A nanobody against a PASTA domain-containing protein from Ammonifex

An arginine, set among valines along one strand, was the most distinctive residue of the site on this target, a PASTA domain-containing protein from Ammonifex. No assay was run: all structures and effects on binding were predicted by a model.

Target sequence: MLTEVLGWQLAEAKEWLEAQGWRITVRSTLAPRAEEQGEARVVRVKVTGPQQAELTVAYVPHRPCPFCEEEGNT

Starting nanobody: DVQLVESGGGLVQPGGSLRLSCAASGRTFSILVMGWFRQAPGKEREFVVAINLLSKTYDAVSLEGRFTISRDNAKNTVYLQINSLRPEDTAVYYCASSTEVDIYGNYSEGDYDYWGQGTLVTVSS

Here is the predicted structure of the unmutated complex.
């Protein structure tokens, strides 16, 4: 459930989790190249309470590429 | 808080198999990953295998697939099946849990929030 949103765009992940009754807070990372712009993507999920979670996001250029097509996590 | 209790350790012969259990209690709703580490005499504690809520597993490549993790969600319990036991598998095995999951996986001790006291596995002829 919560772990499914890793790598999703933030808006999509937040909407999907909130529709299931989760209260979501969002935290950004301070990655130098991600901070330029681009889409915020979920890179970490943490449970902070009953039906409460924190999503950590990063702004994407190539960082998720190590998970690419050959990654067995699909 | 989460409490973890390992069981199933003991003395086994080389080539044998053993199944370890780790039961979680307390705030188990917060657990996103459970995993196993081990510490052999005189060595640093090392990652063995982990499993997340979607039953996706992460294993240490050097263990050649001899270690399998599984989960029973109804019991908040994970199991470590160890096959083809070797003397170098002798170690204290620790169960660990995390309230967070990172896109790169939870391979380091620092990625885990709660730890059991460990269960000793001894492999001898």
């Amino acid at each position: 459930m919560l772990t499914e949103v890793l790598g999703w765009q933030l808006a999509e992940a937040k909407e999907w989790l909130e529709a299931q009754g989760w209260r979501i807070t969002v935290r950004s990372t301070l990655a130098p190249r991600a901070e330029e712009q681009g889409e915020a993507r979920v890179v970490r999920v943490k449970v902070t309470g009953p039906q409460q979670a924190e999503l950590t996001v990063a702004y994407v250029p190539h960082r998720p590429c190590p998970f690419c097509e050959e990654e067995g996590n699909t | 808080d989460v409490q973890l209790v390992e069981s199933g350790g003991g003395l086994v012969q080389p080539g044998g198999s053993l199944r370890l259990s780790c039961a979680a209690s307390g705030r188990t709703f917060s657990i996103l990953v459970m995993g196993w580490f081990r510490q052999a005499p005189g060595k640093e504690r090392e990652f063995v295998v982990a499993i997340n809520l979607l039953s996706k597993t992460y294993d240490a490549v050097s263990l050649e697939g001899r270690f399998t993790i599984s989960r029973d969600n109804a019991k908040n319990t994970v199991y470590l099946q160890i096959n083809s036991l070797r003397p170098e598998d002798t170690a204290v095995y620790y169960c660990a849990s995390s309230t967070e999951v990172d896109i790169y996986g939870n391979y380091s001790e620092g990625d885990y929030d709660y730890w059991g006291q460990g269960t000793l596995v001894t492999v001898s002829s």

Numbering runs sequentially along each chain, without an antibody scheme. The arginine was target R44, in the strand from V42 to V47, beside a short helix at L2 to E4. The binder's CDR3 ran along this strand, making backbone hydrogen bonds to target V43, V45 and V47, while CDR1 covered the V47 end. All changes were in the binder. Each variant was made from and compared with the working design, the best up to that point.

1. K56P changed a CDR2 lysine that had no steady contact with the target. Predicted affinity fell sharply, and the binder could not be placed with confidence. Contacts did not explain this, but proline restricts the backbone and may have distorted the loop.

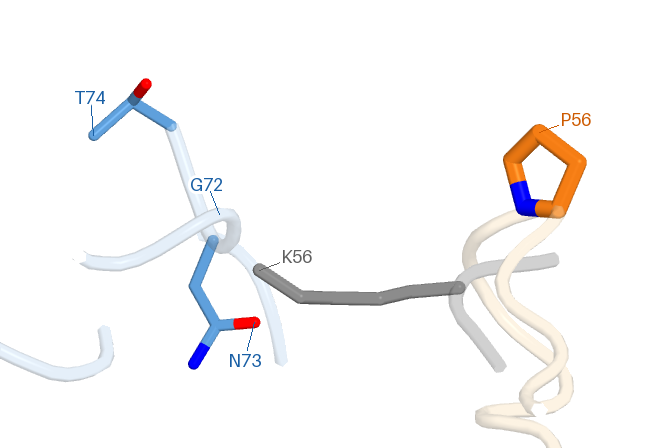
K56P laid onto the earlier pose near target G72, N73 and T74, with the old side chain gray, the new one orange and target residues blue. Dashes in these pictures mark polar contacts in a single prediction; the text counts only contacts that most of the models share.

2. I103W replaced a CDR3 isoleucine that lay against target L6 and V43. When it was introduced, predicted binding weakened. The pose shifted: tryptophan kept the backbone bond to target V43 but left L6 and reached G7 and P66, while binder L54 met target T3. The larger ring was probably hard to accommodate in this setting.

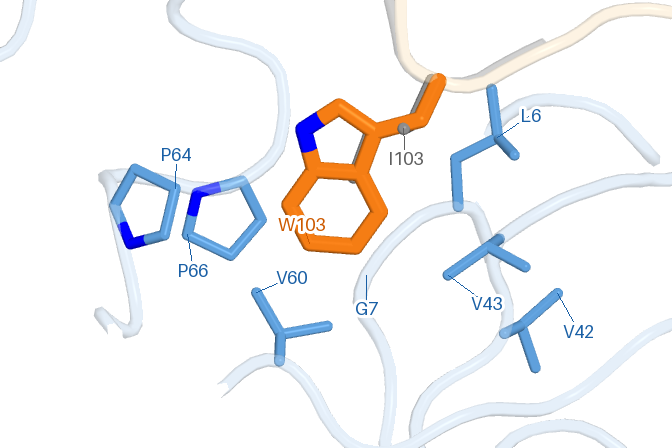
I103W with target L6, G7, V43 and P66.

3. L32F changed a CDR1 leucine resting on target V45 and V47. The complex was predicted to form far less readily, and no reliable pose emerged. A rigid aromatic ring may have fitted poorly against the valines.

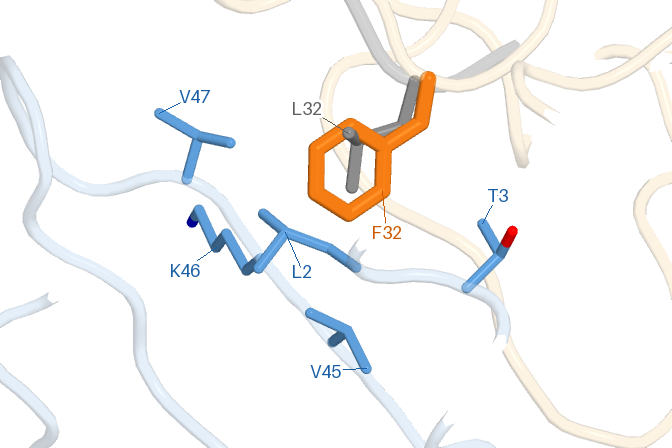
L32F with target L2, T3, V45 and V47.

4. L32F/D102G combined that change with removal of a CDR3 aspartate that only grazed target L6, V43 and R44. This binder was predicted to grip much worse, again without a dependable pose. L32F alone had been enough for such a loss, so the glycine's own effect was unknown.

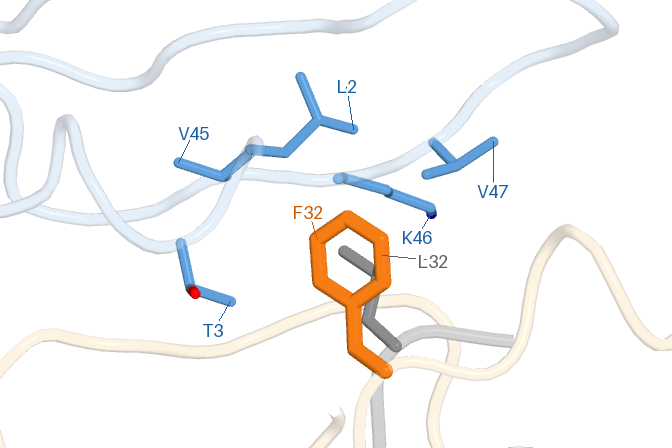
L32F in the double variant, with target L2, V45 and V47.

5. T99E/V101Y changed two CDR3 residues: T99 was backbone-bonded to target V47, and V101 was backbone-bonded to V45 and touched T3 and L6. Predicted affinity decreased greatly, and the placement became uncertain. Either longer side chain could have disturbed the strand pairing, but their effects could not be separated.

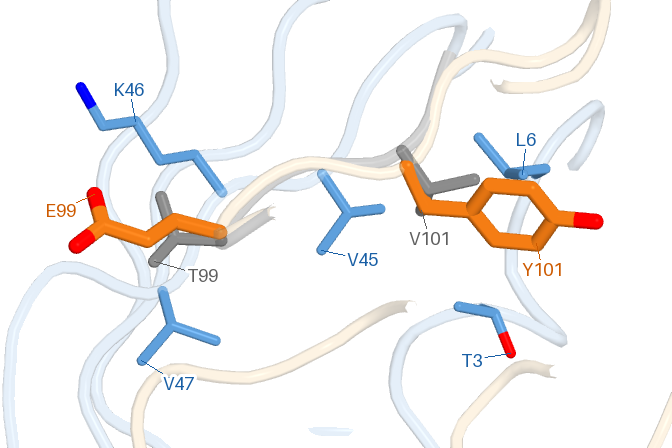
T99E/V101Y with target T3, L6, V45 and V47.

6. V101Q changed only the valine facing target T3 and L6. Predicted binding improved greatly, and this became the working design. Glutamine kept those contacts and the backbone bond to target V45. Binder L32 gained contact with target T3, and binder E100 packed less against R44. A slim side chain with a polar tip may have suited the partly polar surface by T3, although no new hydrogen bond accounted for the gain.

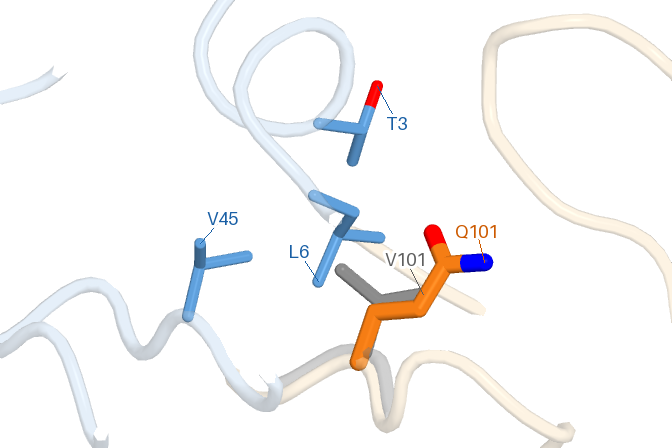
V101Q with target T3, L6 and V45.

7. E100W/D102W replaced two CDR3 acids: E100 formed a salt bridge with target R44 and touched K46, while D102 lightly brushed L6, V43 and R44. The complex was predicted to form about as readily, and the pair was not kept. Both tryptophans lay against target R44, W100 still touched K46, and binder Q101 lost contact with T3. Aromatic packing on the arginine may have offset the losses.

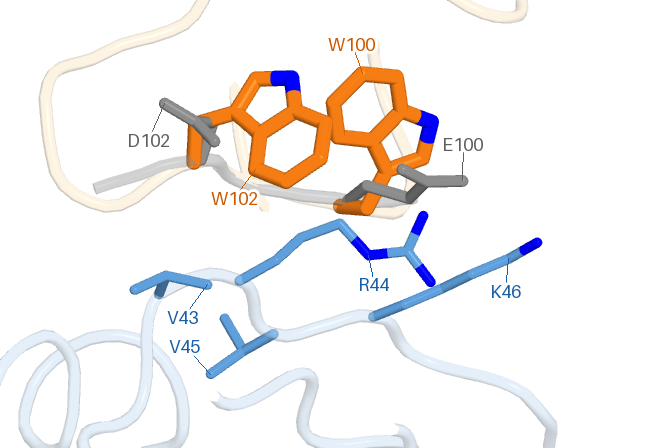
E100W/D102W with target V43, R44 and K46.

8. L32S shortened the leucine, which by then touched target L2, T3, V45 and V47. With it, the modelled grip was far worse, and no pose could be trusted. Small, polar serine probably left this largely hydrophobic patch unfilled.

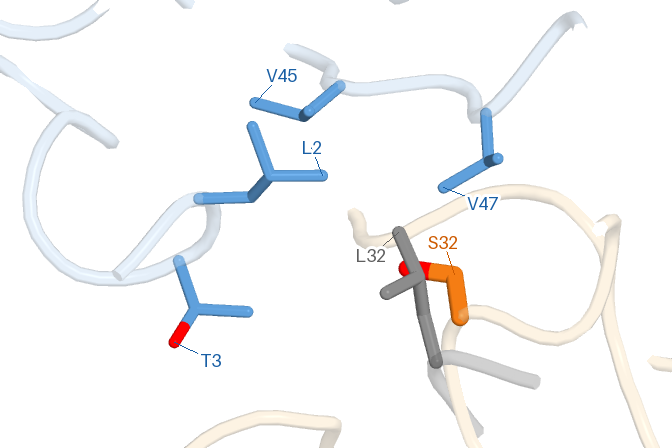
L32S with target L2, T3, V45 and V47.

9. E100Q removed the charge of the glutamate that paired with target R44 and touched K46. Predicted affinity roughly matched the working design, which was retained. Glutamine lay against both basic residues without a salt bridge, suggesting that the charge contributed little overall.

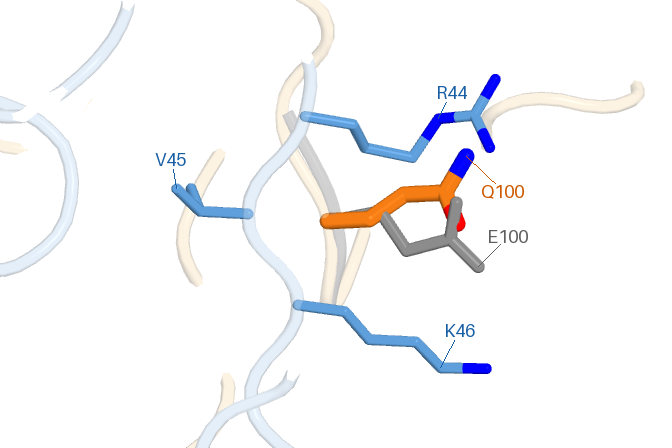
E100Q with target R44, V45 and K46.

10. T99W enlarged a residue whose contact was its backbone bond to target V47. When it was introduced, predicted binding weakened. The bond survived and the ring gained contact with target K46, so contacts did not explain the loss. The bulk may have strained the loop.

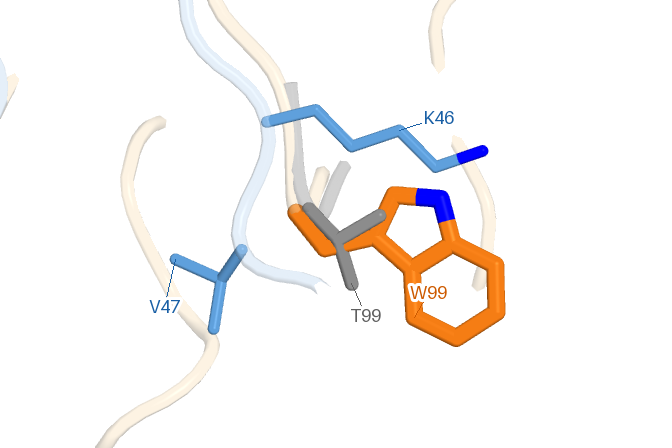
T99W with target K46 and V47.

11. L32R put a positive charge in place of the leucine against target L2, T3, V45 and V47. The modelled complex formed far less readily and had no credible pose. Burying a charge among hydrophobic side chains was probably costly.

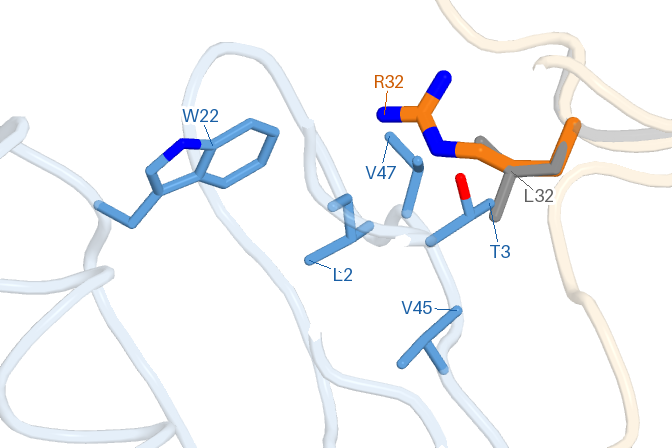
L32R laid onto the earlier pose, with target L2, T3, V45 and V47.

12. F29M/L54Q changed a CDR1 phenylalanine covering target V47, G49 and P50, and a CDR2 leucine touching E4. This binder was predicted to grip about the same, and neither change was kept. Methionine made no lasting contact and glutamine only skimmed target M1 and T3, which suggested that both original contacts were peripheral.

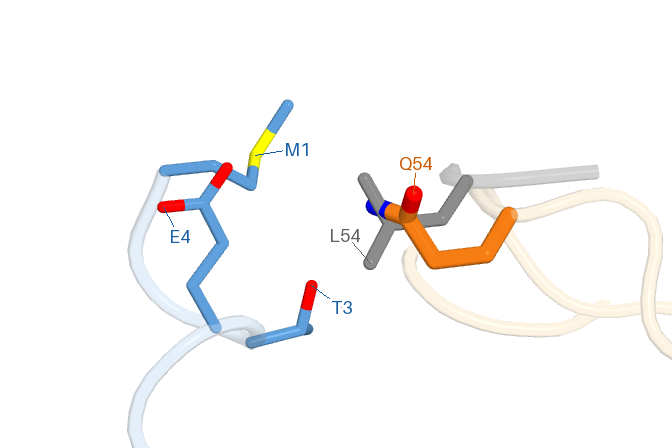
L54Q with target M1, T3 and E4.

13. A50Y/D102W changed a CDR2 alanine with no steady target contact and the aspartate that grazed target L6, V43 and R44. Predicted affinity increased, and both changes entered the working design. Tryptophan settled against target V43 and R44, and binder E100 regained packing against R44, while Y50 stayed clear of the target. The indole plausibly covered both valine and arginine, but an indirect contribution from Y50 could not be excluded.

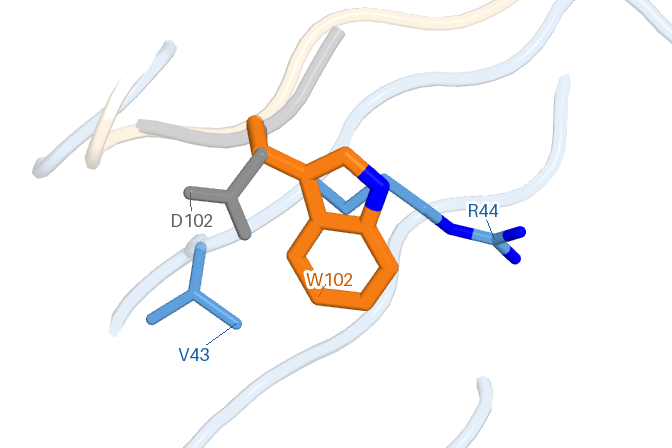
D102W with target V43 and R44.

14. W102Y put a smaller ring in place of the tryptophan lying on target V43 and R44. Predicted binding weakened. Tyrosine kept contact with R44 but lost V43, supporting the inference that the broader indole helped by spanning both.

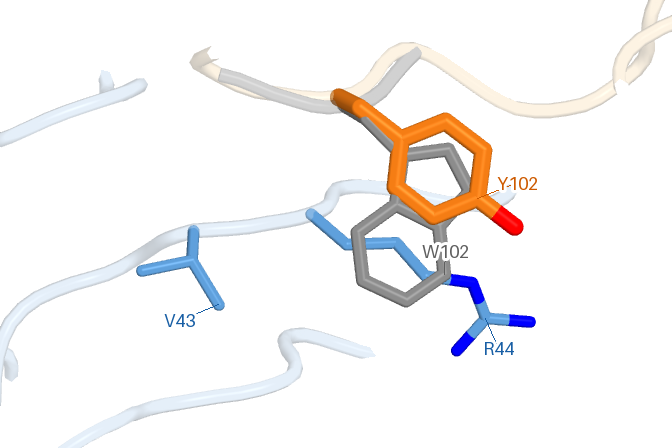
W102Y with target V43 and R44.

15. L32M exchanged the leucine, now against target L2, V45 and V47, for an unbranched hydrophobic residue. The complex was predicted to form much less readily. Methionine touched the same residues, but binder F29 and S30 lost target V47, and binder L54 lost M1. Hydrophobicity alone seemed insufficient, and leucine's branched shape may have seated the surrounding loops.

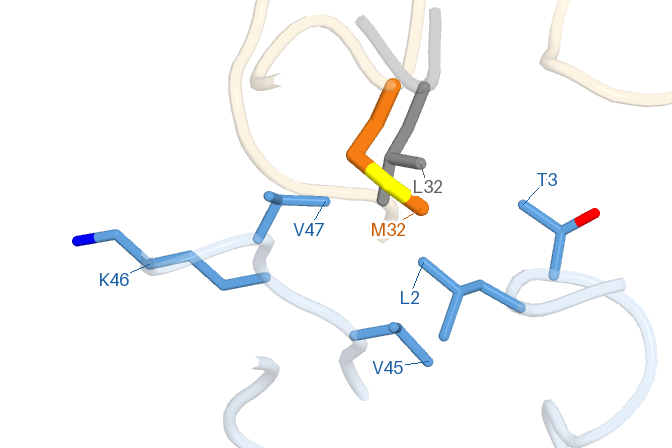
L32M with target L2, V45 and V47.

16. E100W/I103W replaced the glutamate at target R44 and K46 and the isoleucine at L6 and V43. The modelled grip was about the same, and the working design stood. W100 touched both basic residues without the salt bridge, while W103 kept the isoleucine's contacts and added target G7 and V60. Unlike in variant 2, it stayed on L6, so its cost may have depended on the other binder residues.

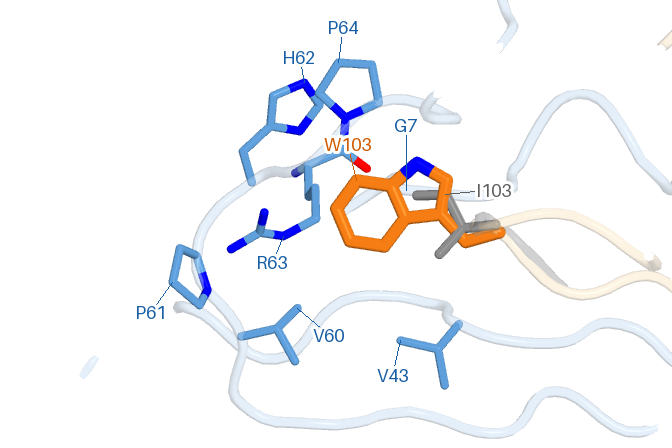
I103W, with the old binder laid onto the new pose, beside target G7, V43 and V60.

17. L32H placed a polar ring where leucine met target L2, V45 and V47. Predicted affinity dropped steeply. Histidine lost target V45, and binder L54 moved from target M1 to T3. The flat imidazole probably matched this patch poorly in both shape and polarity.

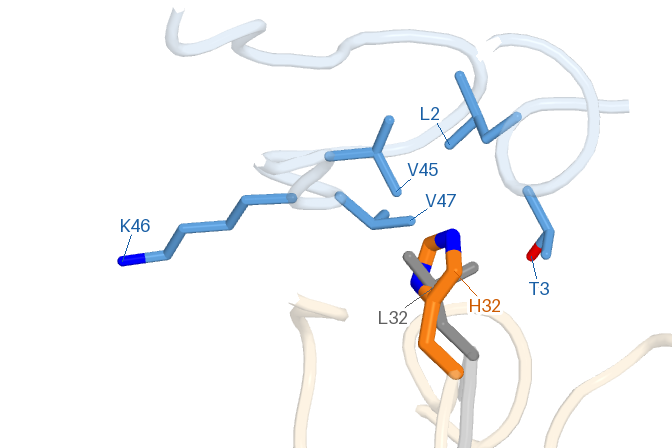
L32H with target L2, T3, V45 and V47.

18. F29Y added a hydroxyl to the ring over target V47, G49 and P50. Predicted binding was essentially unchanged, and the change was not kept. Tyrosine made the same contacts, its hydroxyl apparently adding little.

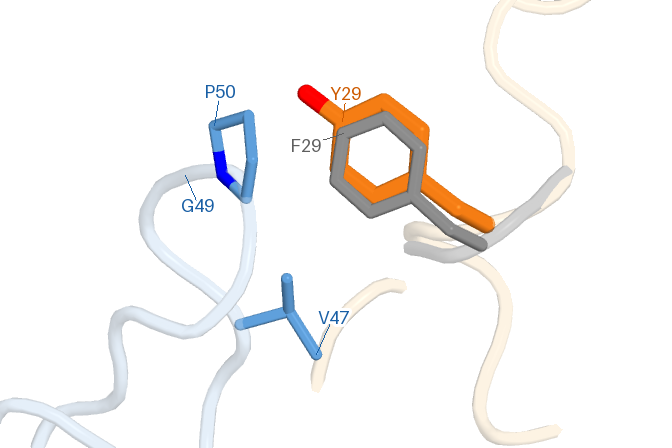
F29Y with target V47, G49 and P50.

19. F29D replaced the same ring over target V47, G49 and P50 with a short acid. The complex was predicted to form about as readily, and phenylalanine was retained. Aspartate made no stable contact, so this packing appeared dispensable, as with methionine.

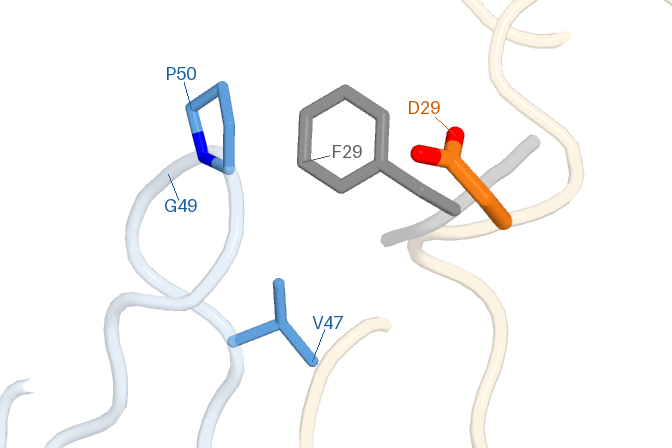
F29D with target V47, G49 and P50.

The best design overall was variant 13, carrying A50Y/V101Q/D102W. It was predicted to bind far better than the start, with a confidently modelled interface.

Final sequence: DVQLVESGGGLVQPGGSLRLSCAASGRTFSILVMGWFRQAPGKEREFVVYINLLSKTYDAVSLEGRFTISRDNAKNTVYLQINSLRPEDTAVYYCASSTEQWIYGNYSEGDYDYWGQGTLVTVSS

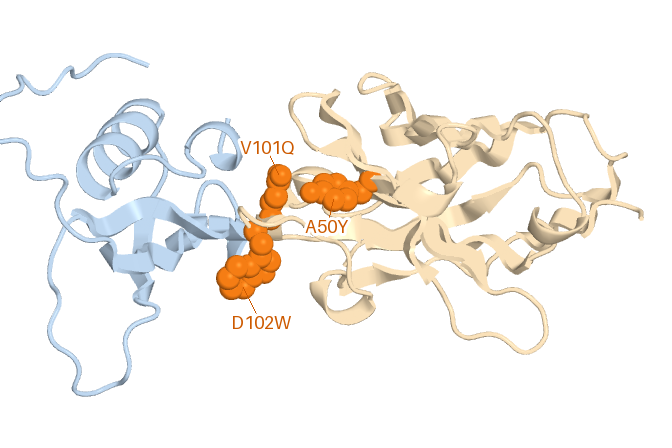
The final complex, with the target pale blue, the binder pale orange and the side chains that differ from the start as orange spheres.

The predictions favored a binder whose CDR3 residues 99, 101 and 103 paired by backbone with target V47, V45 and V43. They most clearly favored leucine at binder 32, against target L2, V45 and V47, where smaller, aromatic, charged and even unbranched hydrophobic replacements all fared far worse. Glutamine was preferred to valine at binder 101, beside target T3 and L6, and tryptophan to tyrosine at 102, across V43 and R44. Y50 was carried along with its own value untested.

Binder 100 did not need a charge, and 29 tolerated varied side chains. Isoleucine remained the safer choice at 103, where tryptophan was at best neutral. Besides replacing L32, the predictions argued against tryptophan at 99, the T99E/V101Y pair and proline at 56.